Binding the glycine cleavage system H protein

The binder covers a surface of loops and a short stretch of helix, where hydrophobic side chains lie among acidic ones. This surface belongs to our target, a probable glycine cleavage system H protein. All structures and binding effects here are computed estimates that only experiments could confirm.

Target sequence: MGEVPDDLRYTAEHEWVREEGEEVTIGITDFAQNALTEVVWVELPEIGSNVEEMEAFASVESVKSVSEIYAPVAGSVSNINQSLEESPEKINEDPYGSGWICKITVHGGLNPDILLDAASYSALIED

Starting minibinder, 94 residues: PTLMEKVRRLIELFYNGEVPLEEALERARELMRELSRINKEMAGKGSSEESRRERRKIKVMLINLMVHTKLRMKEEGIPIDQEASAEERRKRNQ

The two are predicted to dock like this:
Amino acid sequence: MGEVPDDLRYTAEHEWVREEGEEVTIGITDFAQNALTEVVWVELPEIGSNVEEMEAFASVESVKSVSEIYAPVAGSVSNINQSLEESPEKINEDPYGSGWICKITVHGGLNPDILLDAASYSALIED
Amino acid sequence: PTLMEKVRRLIELFYNGEVPLEEALERARELMRELSRINKEMAGKGSSEESRRERRKIKVMLINLMVHTKLRMKEEGIPIDQEASAEERRKRNQ
Repeated sequence: MGEVPDDLRYTAEHEWVREEGEEVTIGITDFAQNALTEVVWVELPEIGSNVEEMEAFASVESVKSVSEIYAPVAGSVSNINQSLEESPEKINEDPYGSGWICKITVHGGLNPDILLDAASYSALIED
Repeated sequence: PTLMEKVRRLIELFYNGEVPLEEALERARELMRELSRINKEMAGKGSSEESRRERRKIKVMLINLMVHTKLRMKEEGIPIDQEASAEERRKRNQ
């Protein structure tokens, strides 16, 4: 049901997480961008803001709908993909690469109770 | 105990192997139904963002648990929905 890279973690709300030390990169999955169809706008968070696990902190607007993006970790926003302001279609074209949304400096580590490995996420979206 | 406490306890029992897989799945489904009832009650009252965030987190935790439970059941050859017959599935159109 779409690409699921084996080196990432995922939420049941279709966010992906790439771990790099104390920082994570976050985006939405290939499954999610397919369900949204053409993305036309992304509401990015502010650098420096704090987020709680599963807090709505960003959003993606497509031709059909608006979906909130929930924080997969507690932490503080360390970077945003400003290119999405002019090129939101990167989320459709390359959701795991140039379609990344933001980076978060993690407070307290990753919570295994809300994150799935690739095999588990693949099982979720095939049901 | 609160819904969050019940969910955390079930997750603990699952990972410690202290509950049969079929029971873990059924209990997770029951907790999901409890969450649904609470969501409907809170929609009628208007609820805080903190309350909505907590319920969203509970939902994600339960989905995670059900996914892991179902995967373990498949590995062990345990039928998931009592292997409803093909005839029964056709009747439900589901």

The binder's third helix supplies most of the starting interface. Each round edits the reference, meaning the best binder so far, and edits carry forward only when they yield a new reference.

Problem 1. What do threonine in place of Ile11 and glutamate in place of Leu71 do to affinity?

Solution. They lower predicted affinity sharply. In the reference, Ile11 on the first helix touches target Asp113, and Leu71 on the third rests against target Ser120 and Ala123. The variant cannot be placed reliably. A new negative charge may suit this acidic surface poorly, but either edit could be responsible.

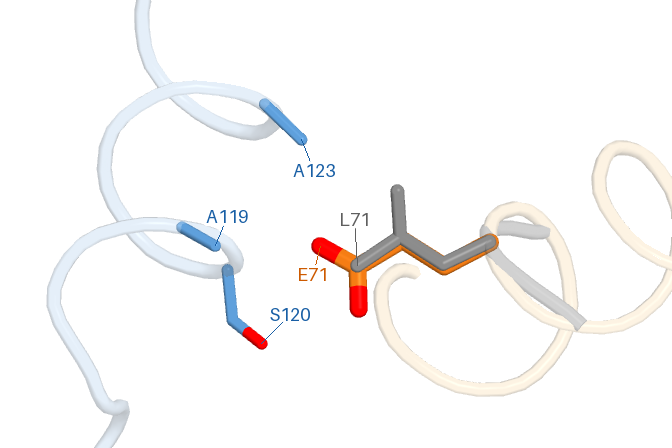
Glutamate (orange) in place of Leu71 (gray), overlaid on the reference pose, with target Ala119, Ser120 and Ala123 (blue). These views use one predicted model apiece and draw its polar contacts as dashes; some don't hold up in repeat predictions, and the text doesn't count them.

Problem 2. Does binding get worse or better with glutamate in place of His68 and proline in place of Leu71?

Solution. Much worse, the prediction says. His68 only grazes target Leu116 and Ser120, while Leu71 sits against the target's helix. No dependable bound arrangement emerges, perhaps because proline, lacking a backbone amide hydrogen, disrupts the binder's third helix.

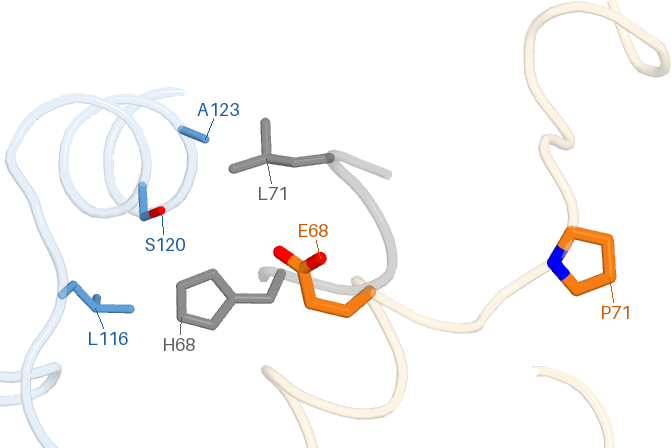
Proline in place of Leu71 and glutamate in place of His68, overlaid near target Leu116, Ser120 and Ala123.

Problem 3. Is it bad news to put threonine in place of Ile11, glutamine in place of Lys59 and histidine in place of Asn64?

Solution. Yes, very bad for predicted binding. Besides the Ile11 contact, the edits put at risk Lys59's salt bridge to target Glu13 and Asn64's hydrogen bonds to the target backbone at Asp113 and Leu115. The variant's placement is uncertain, and the blame cannot be divided.

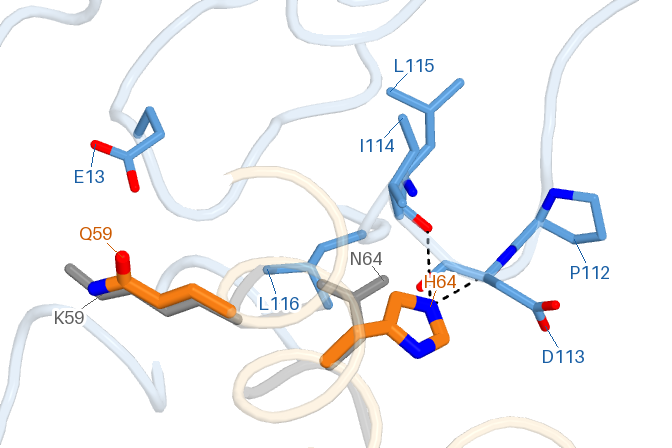
Histidine in place of Asn64 and glutamine in place of Lys59, with target Glu13 and Pro112 through Leu116.

Problem 4. How do arginine in place of Ile11 and alanine in place of Met66 affect affinity?

Solution. They raise predicted affinity, and both enter the reference. Arg11 keeps the contact with target Asp113 and adds a salt bridge to it, although binder Asn64 gives up some contacts. Position 66 has no stable target contact before or after. The charge pair is a plausible cause, but neither edit is tested alone.

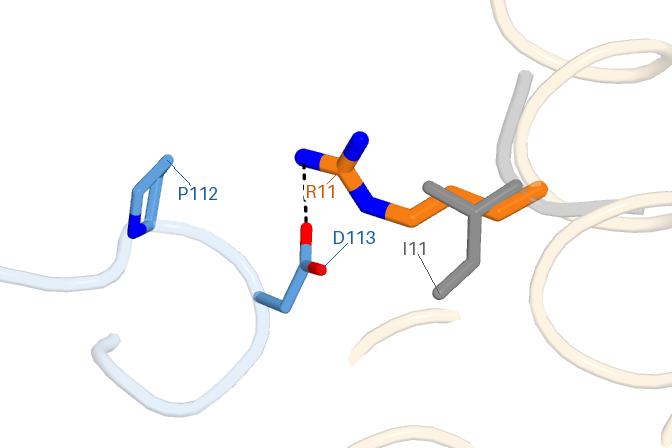
Arginine in place of Ile11, with target Pro112 and Asp113.

Problem 5. Is binding better or worse with tryptophan in place of Arg56 and phenylalanine in place of Ile63?

Solution. Far worse, as modelled. Arg56 hydrogen-bonds to the backbone of target Met54 and leans on target Tyr70, while Ile63 fits against target Ala12 and Leu124. The variant finds no convincing fit, possibly because the rings are too bulky.

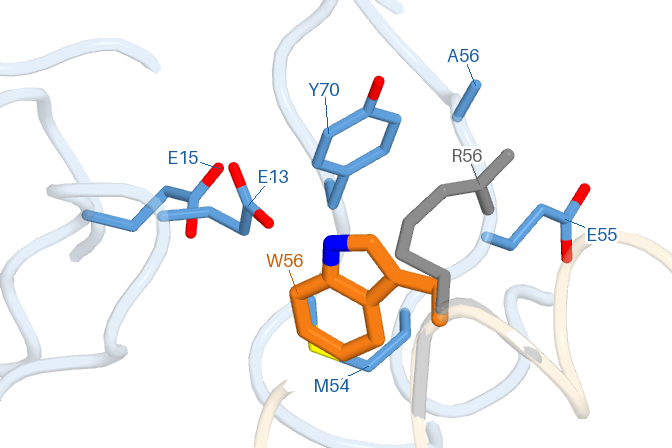
Tryptophan in place of Arg56, overlaid near target Glu13, Met54 and Tyr70.

Problem 6. Is asparagine in place of Val60 bad news for binding?

Solution. Yes, the predicted loss is large. Val60, on the third helix, nestles among target Ala12, Met54 and Ile114. Asparagine gains a hydrogen bond to the Ala12 backbone but stays packed only against Ile114. The new bond apparently cannot repay the lost hydrophobic contact.

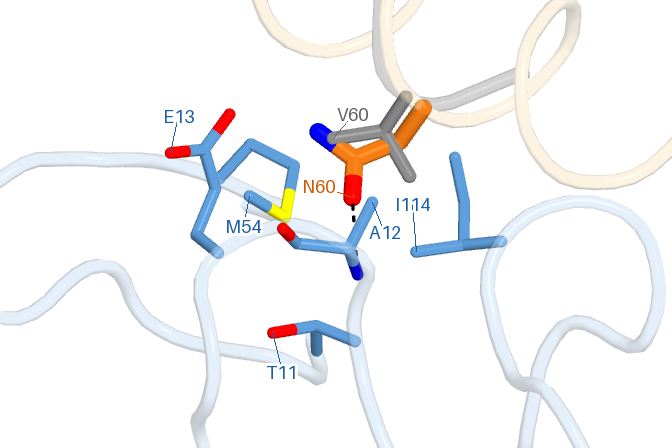
Asparagine in place of Val60, with target Ala12, Met54 and Ile114.

Problem 7. What does tyrosine in place of Arg56 do to affinity?

Solution. It lowers computed affinity greatly. Tyrosine hydrogen-bonds to the target backbone at Ala12 and Ile114 instead of Met54, and the binder shifts. Its Arg11 and Arg53 both lose contacts, suggesting that Arg56 helps hold the whole helix in register.

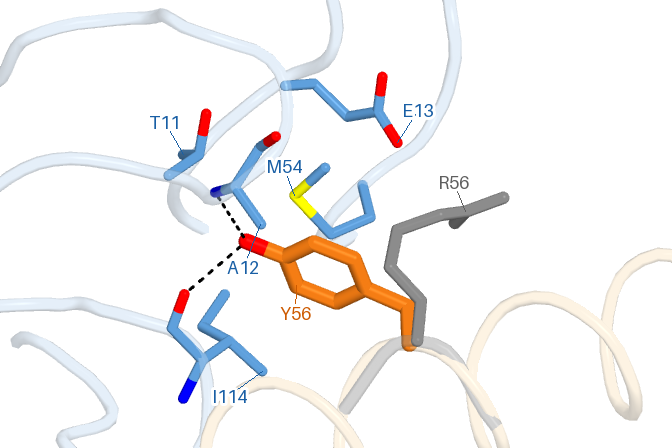
Tyrosine in place of Arg56, with the reference overlaid on the new pose near target Ala12, Met54 and Ile114.

Problem 8. Does binding get worse or better with phenylalanine in place of Arg11, asparagine in place of Glu49 and proline in place of Val60?

Solution. Much worse, by prediction. Glu49 merely brushes target Ala56, but phenylalanine cannot keep Arg11's salt bridge, and proline may distort the helix at its hydrophobic centre. Without a trustworthy complex, these remain inferences.

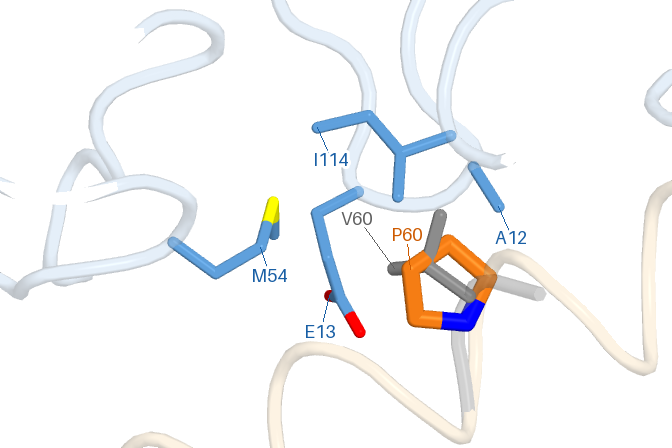
Proline in place of Val60, overlaid near target Ala12, Met54 and Ile114.

Problem 9. Is it bad news to have glutamate in place of Arg11, arginine in place of Lys57 and alanine in place of Leu71?

Solution. Yes, expected binding falls steeply, and no reliable placement remains. Glutamate may repel target Asp113, and alanine offers the target's helix less surface than leucine. Arginine preserves the charge that Lys57 pairs with target Glu53, but its own effect is unknown.

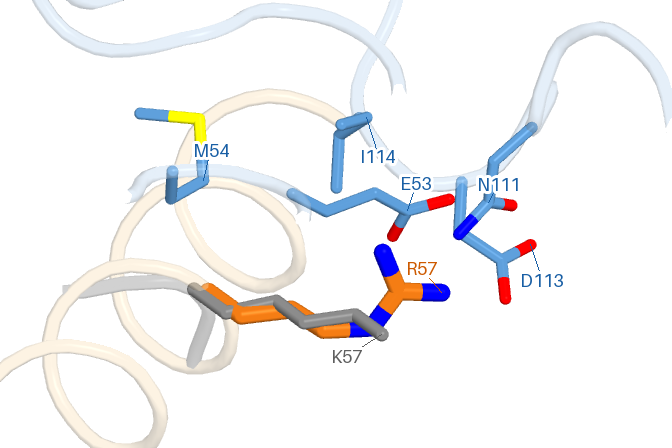
Arginine in place of Lys57, overlaid near target Glu53, Met54 and Ile114.

Problem 10. What happens to affinity with serine in place of Val60 and lysine in place of Asn64?

Solution. It is predicted to drop heavily. Serine keeps target Ile114 but loses Ala12 and Met54. Lysine moves position 64's hydrogen bonds along the target backbone, from Asp113 and Ile114 to Pro112 and Leu115. Either may hurt, though serine's lost packing echoes round 6.

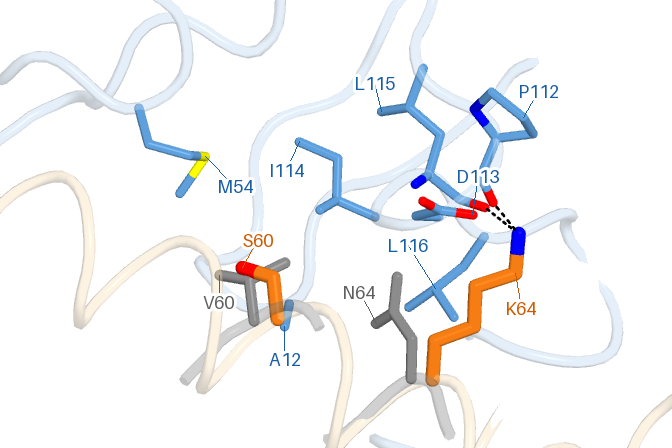
Lysine in place of Asn64 and serine in place of Val60, with target Ala12, Met54 and Pro112 through Leu116.

Problem 11. Is binding better or worse with asparagine in place of Lys70?

Solution. Far worse, as computed. Lys70, on the third helix, forms a salt bridge with target Asp127. Asparagine is shorter and neutral, and the variant has no well-defined placement, which suggests that this charge pair is an anchor.

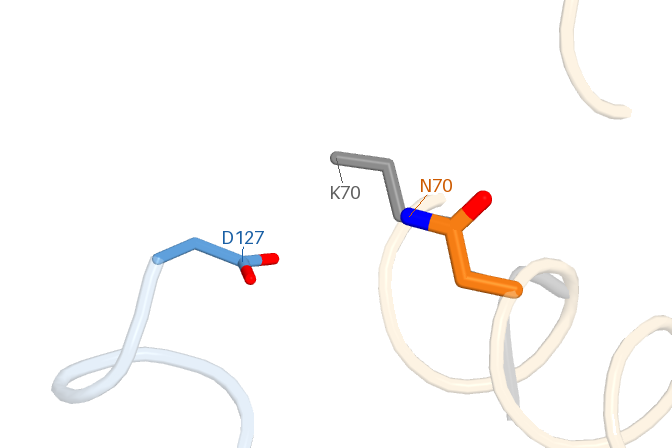
Asparagine in place of Lys70, overlaid near target Asp127.

Problem 12. Is leucine in place of Lys57 bad news for binding?

Solution. No, it is good news for predicted binding, and Leu57 joins the reference. Lysine pairs with target Glu53 and touches target Met54 and Ile114, whereas leucine keeps only Met54. The contacts alone do not explain the gain. Perhaps a nonpolar, helix-favoring residue is a better neighbour for methionine.

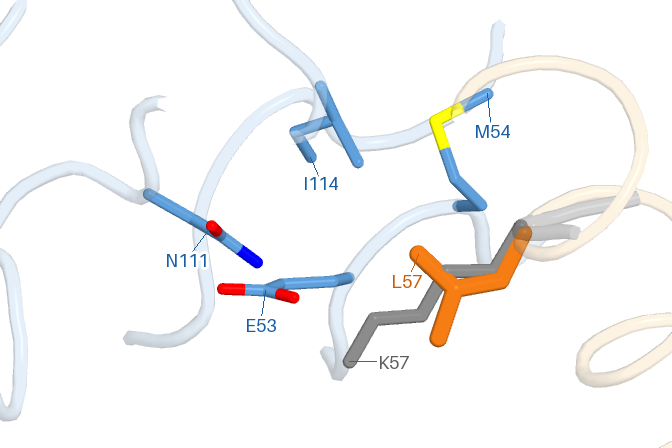
Leucine in place of Lys57, with target Glu53, Met54 and Ile114.

Problem 13. What do glutamate in place of Arg53 and phenylalanine in place of Arg56 do to affinity?

Solution. They cut predicted affinity severely. Binder Arg53 lies along the target loop from Glu52 to Glu55 and hydrogen-bonds to its backbone. That acidic loop probably repels glutamate, and phenylalanine's ring cannot replace Arg56's hydrogen bond. No credible complex results.

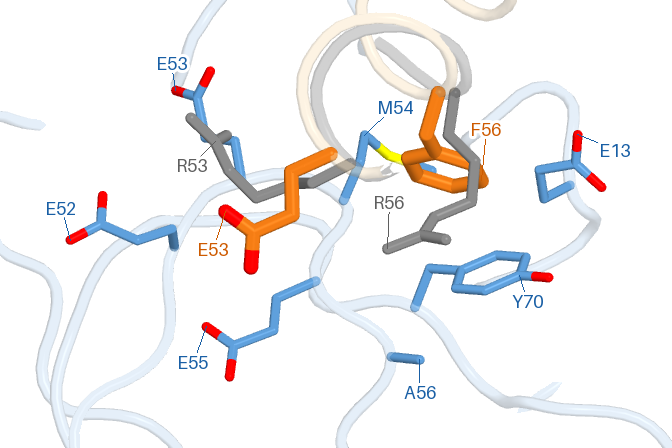
Phenylalanine in place of Arg56 and glutamate in place of Arg53, overlaid near target Glu52 through Ala56 and Tyr70.

Problem 14. Does binding get worse or better with lysine in place of Arg11 and methionine in place of Val67?

Solution. Worse, the prediction says. Lysine preserves the salt bridge to target Asp113. Methionine keeps target Leu124 but trades Ser120 for Ala123, which binder Leu71 no longer touches. Crowding by the longer side chain is plausible, though not isolated here.

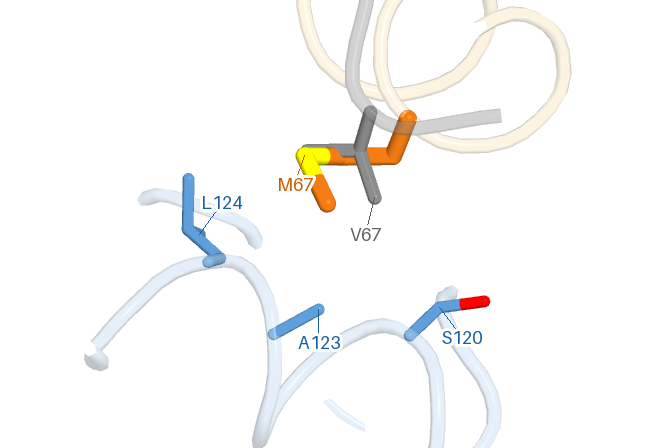
Methionine in place of Val67, with target Ser120, Ala123 and Leu124.

Problem 15. Is serine in place of Pro20 bad news for binding?

Solution. Neither good nor bad: predicted binding is about the same, and the reference stands. This loop position makes no lasting target contact with either side chain.

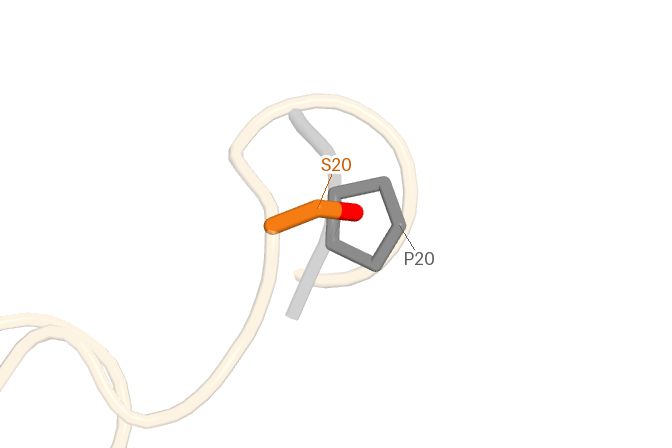
Serine in place of Pro20, with no target residue close enough to draw.

Problem 16. What do asparagine in place of Tyr15, asparagine in place of Ser85 and methionine in place of Glu88 do to affinity?

Solution. They raise computed affinity, and all three enter the reference. None of the old residues steadily touches the target. Now Asn85, on the fourth helix, hydrogen-bonds to target Asp127, while binder Arg92 gains a salt bridge to Asp127 and contact with target Leu124. Engaging this helix may explain the gain, though positions 15 and 88 could help indirectly.

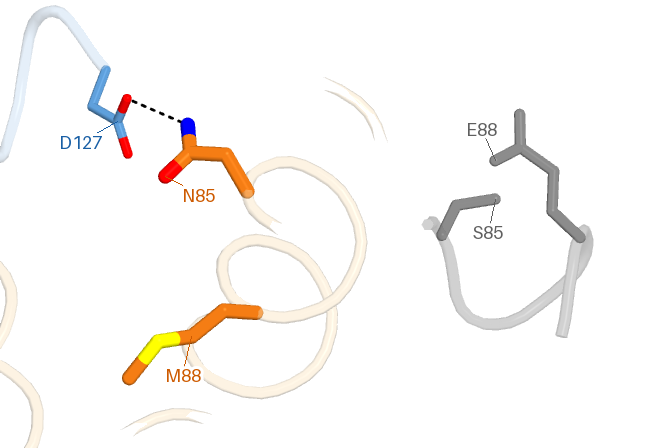
Asparagine in place of Ser85 and methionine in place of Glu88, with the previous reference overlaid near target Asp127.

Problem 17. Is binding better or worse with leucine in place of Arg56, histidine in place of Asn64 and glutamine in place of Lys70?

Solution. Much worse, as modelled. Leucine still touches target Tyr70 but loses the backbone bond to target Met54, and glutamine lets go of target Asp127. Histidine bonds to the target backbone at Pro112, Asp113 and Leu115. The losses at 56 and 70 are likely causes, given rounds 7 and 11.

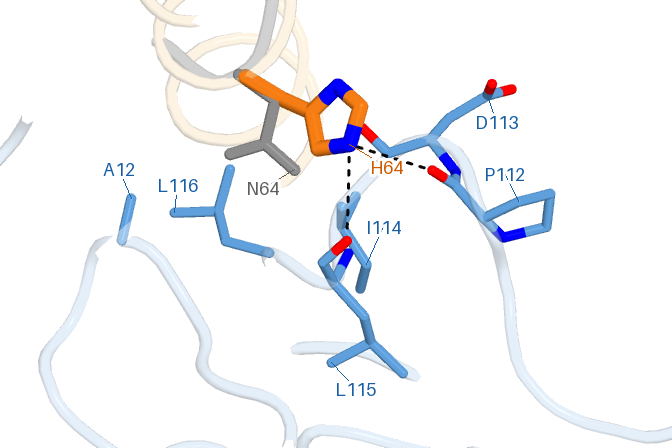
Histidine in place of Asn64, with target Ala12 and Pro112 through Leu116.

Problem 18. Is glutamate in place of Arg92 bad news for binding?

Solution. Yes, predicted binding weakens. The contacts with target Leu124 and Asp127 vanish, along with binder Asn85's hydrogen bond. Like charges probably push the fourth helix away from Asp127.

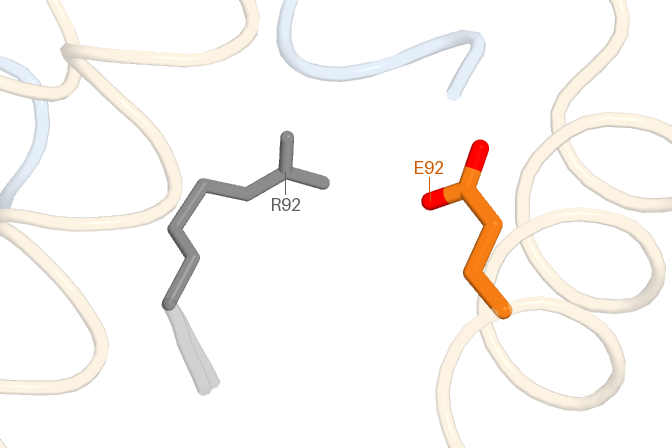
Glutamate in place of Arg92, with the reference overlaid and no target residue close enough to draw.

Problem 19. What does arginine in place of Val67 do to affinity?

Solution. It lowers expected affinity sharply. Arginine gains target Ala123 and a salt bridge to target Asp127, but leaves target Leu124, and binder Asn64 and Leu71 both lose packing. As with methionine, a long side chain seems to fit this spot poorly.

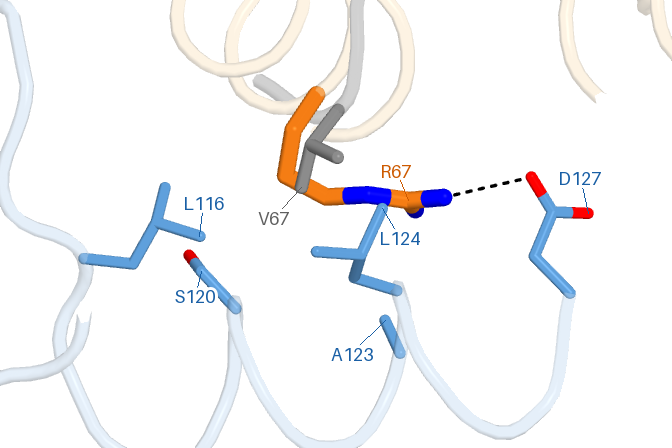
Arginine in place of Val67, with target Ser120, Ala123, Leu124 and Asp127.

The best design overall comes from round 16 and is predicted to bind far better than the start. It carries Arg11, Asn15, Leu57, Ala66, Asn85 and Met88.

Final sequence: PTLMEKVRRLRELFNNGEVPLEEALERARELMRELSRINKEMAGKGSSEESRRERRLIKVMLINLAVHTKLRMKEEGIPIDQEANAEMRRKRNQ

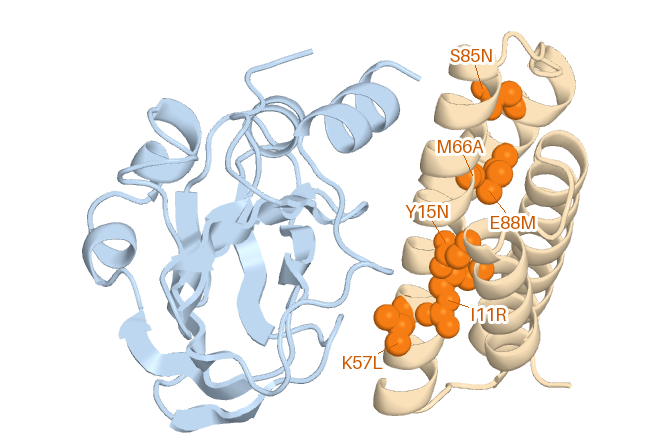
The final complex, with the target pale blue, the binder pale orange and side chains that differ from the start as orange spheres.

What, then, does this target want? The predictions favor a helix with a closely fitting hydrophobic face. Binder Leu57, Val60 and Ile63 cover the patch around target Ala12, Met54 and Ile114, while Val67 and Leu71 meet the target's helix. The evidence is clearest for valine at 60 and 67 and leucine at 57, each tested by a lone edit. Binder Arg53, Arg56 and Asn64 add hydrogen bonds to the target's loop backbones.

Around that face, the predictions favor positive side chains opposite the target's acids: Arg11 at Asp113, Lys59 at Glu13, and Lys70 and Arg92, joined by the neutral Asn85, at Asp127. They argue against a polar residue at 60, long side chains at 67, aromatic rings at 56 and reversed charges at the rim, and, less directly, against proline in the third helix. A salt bridge is no guarantee: predicted binding improves when position 57 gives one up for leucine, and falls when position 67 gains one at the cost of nearby packing.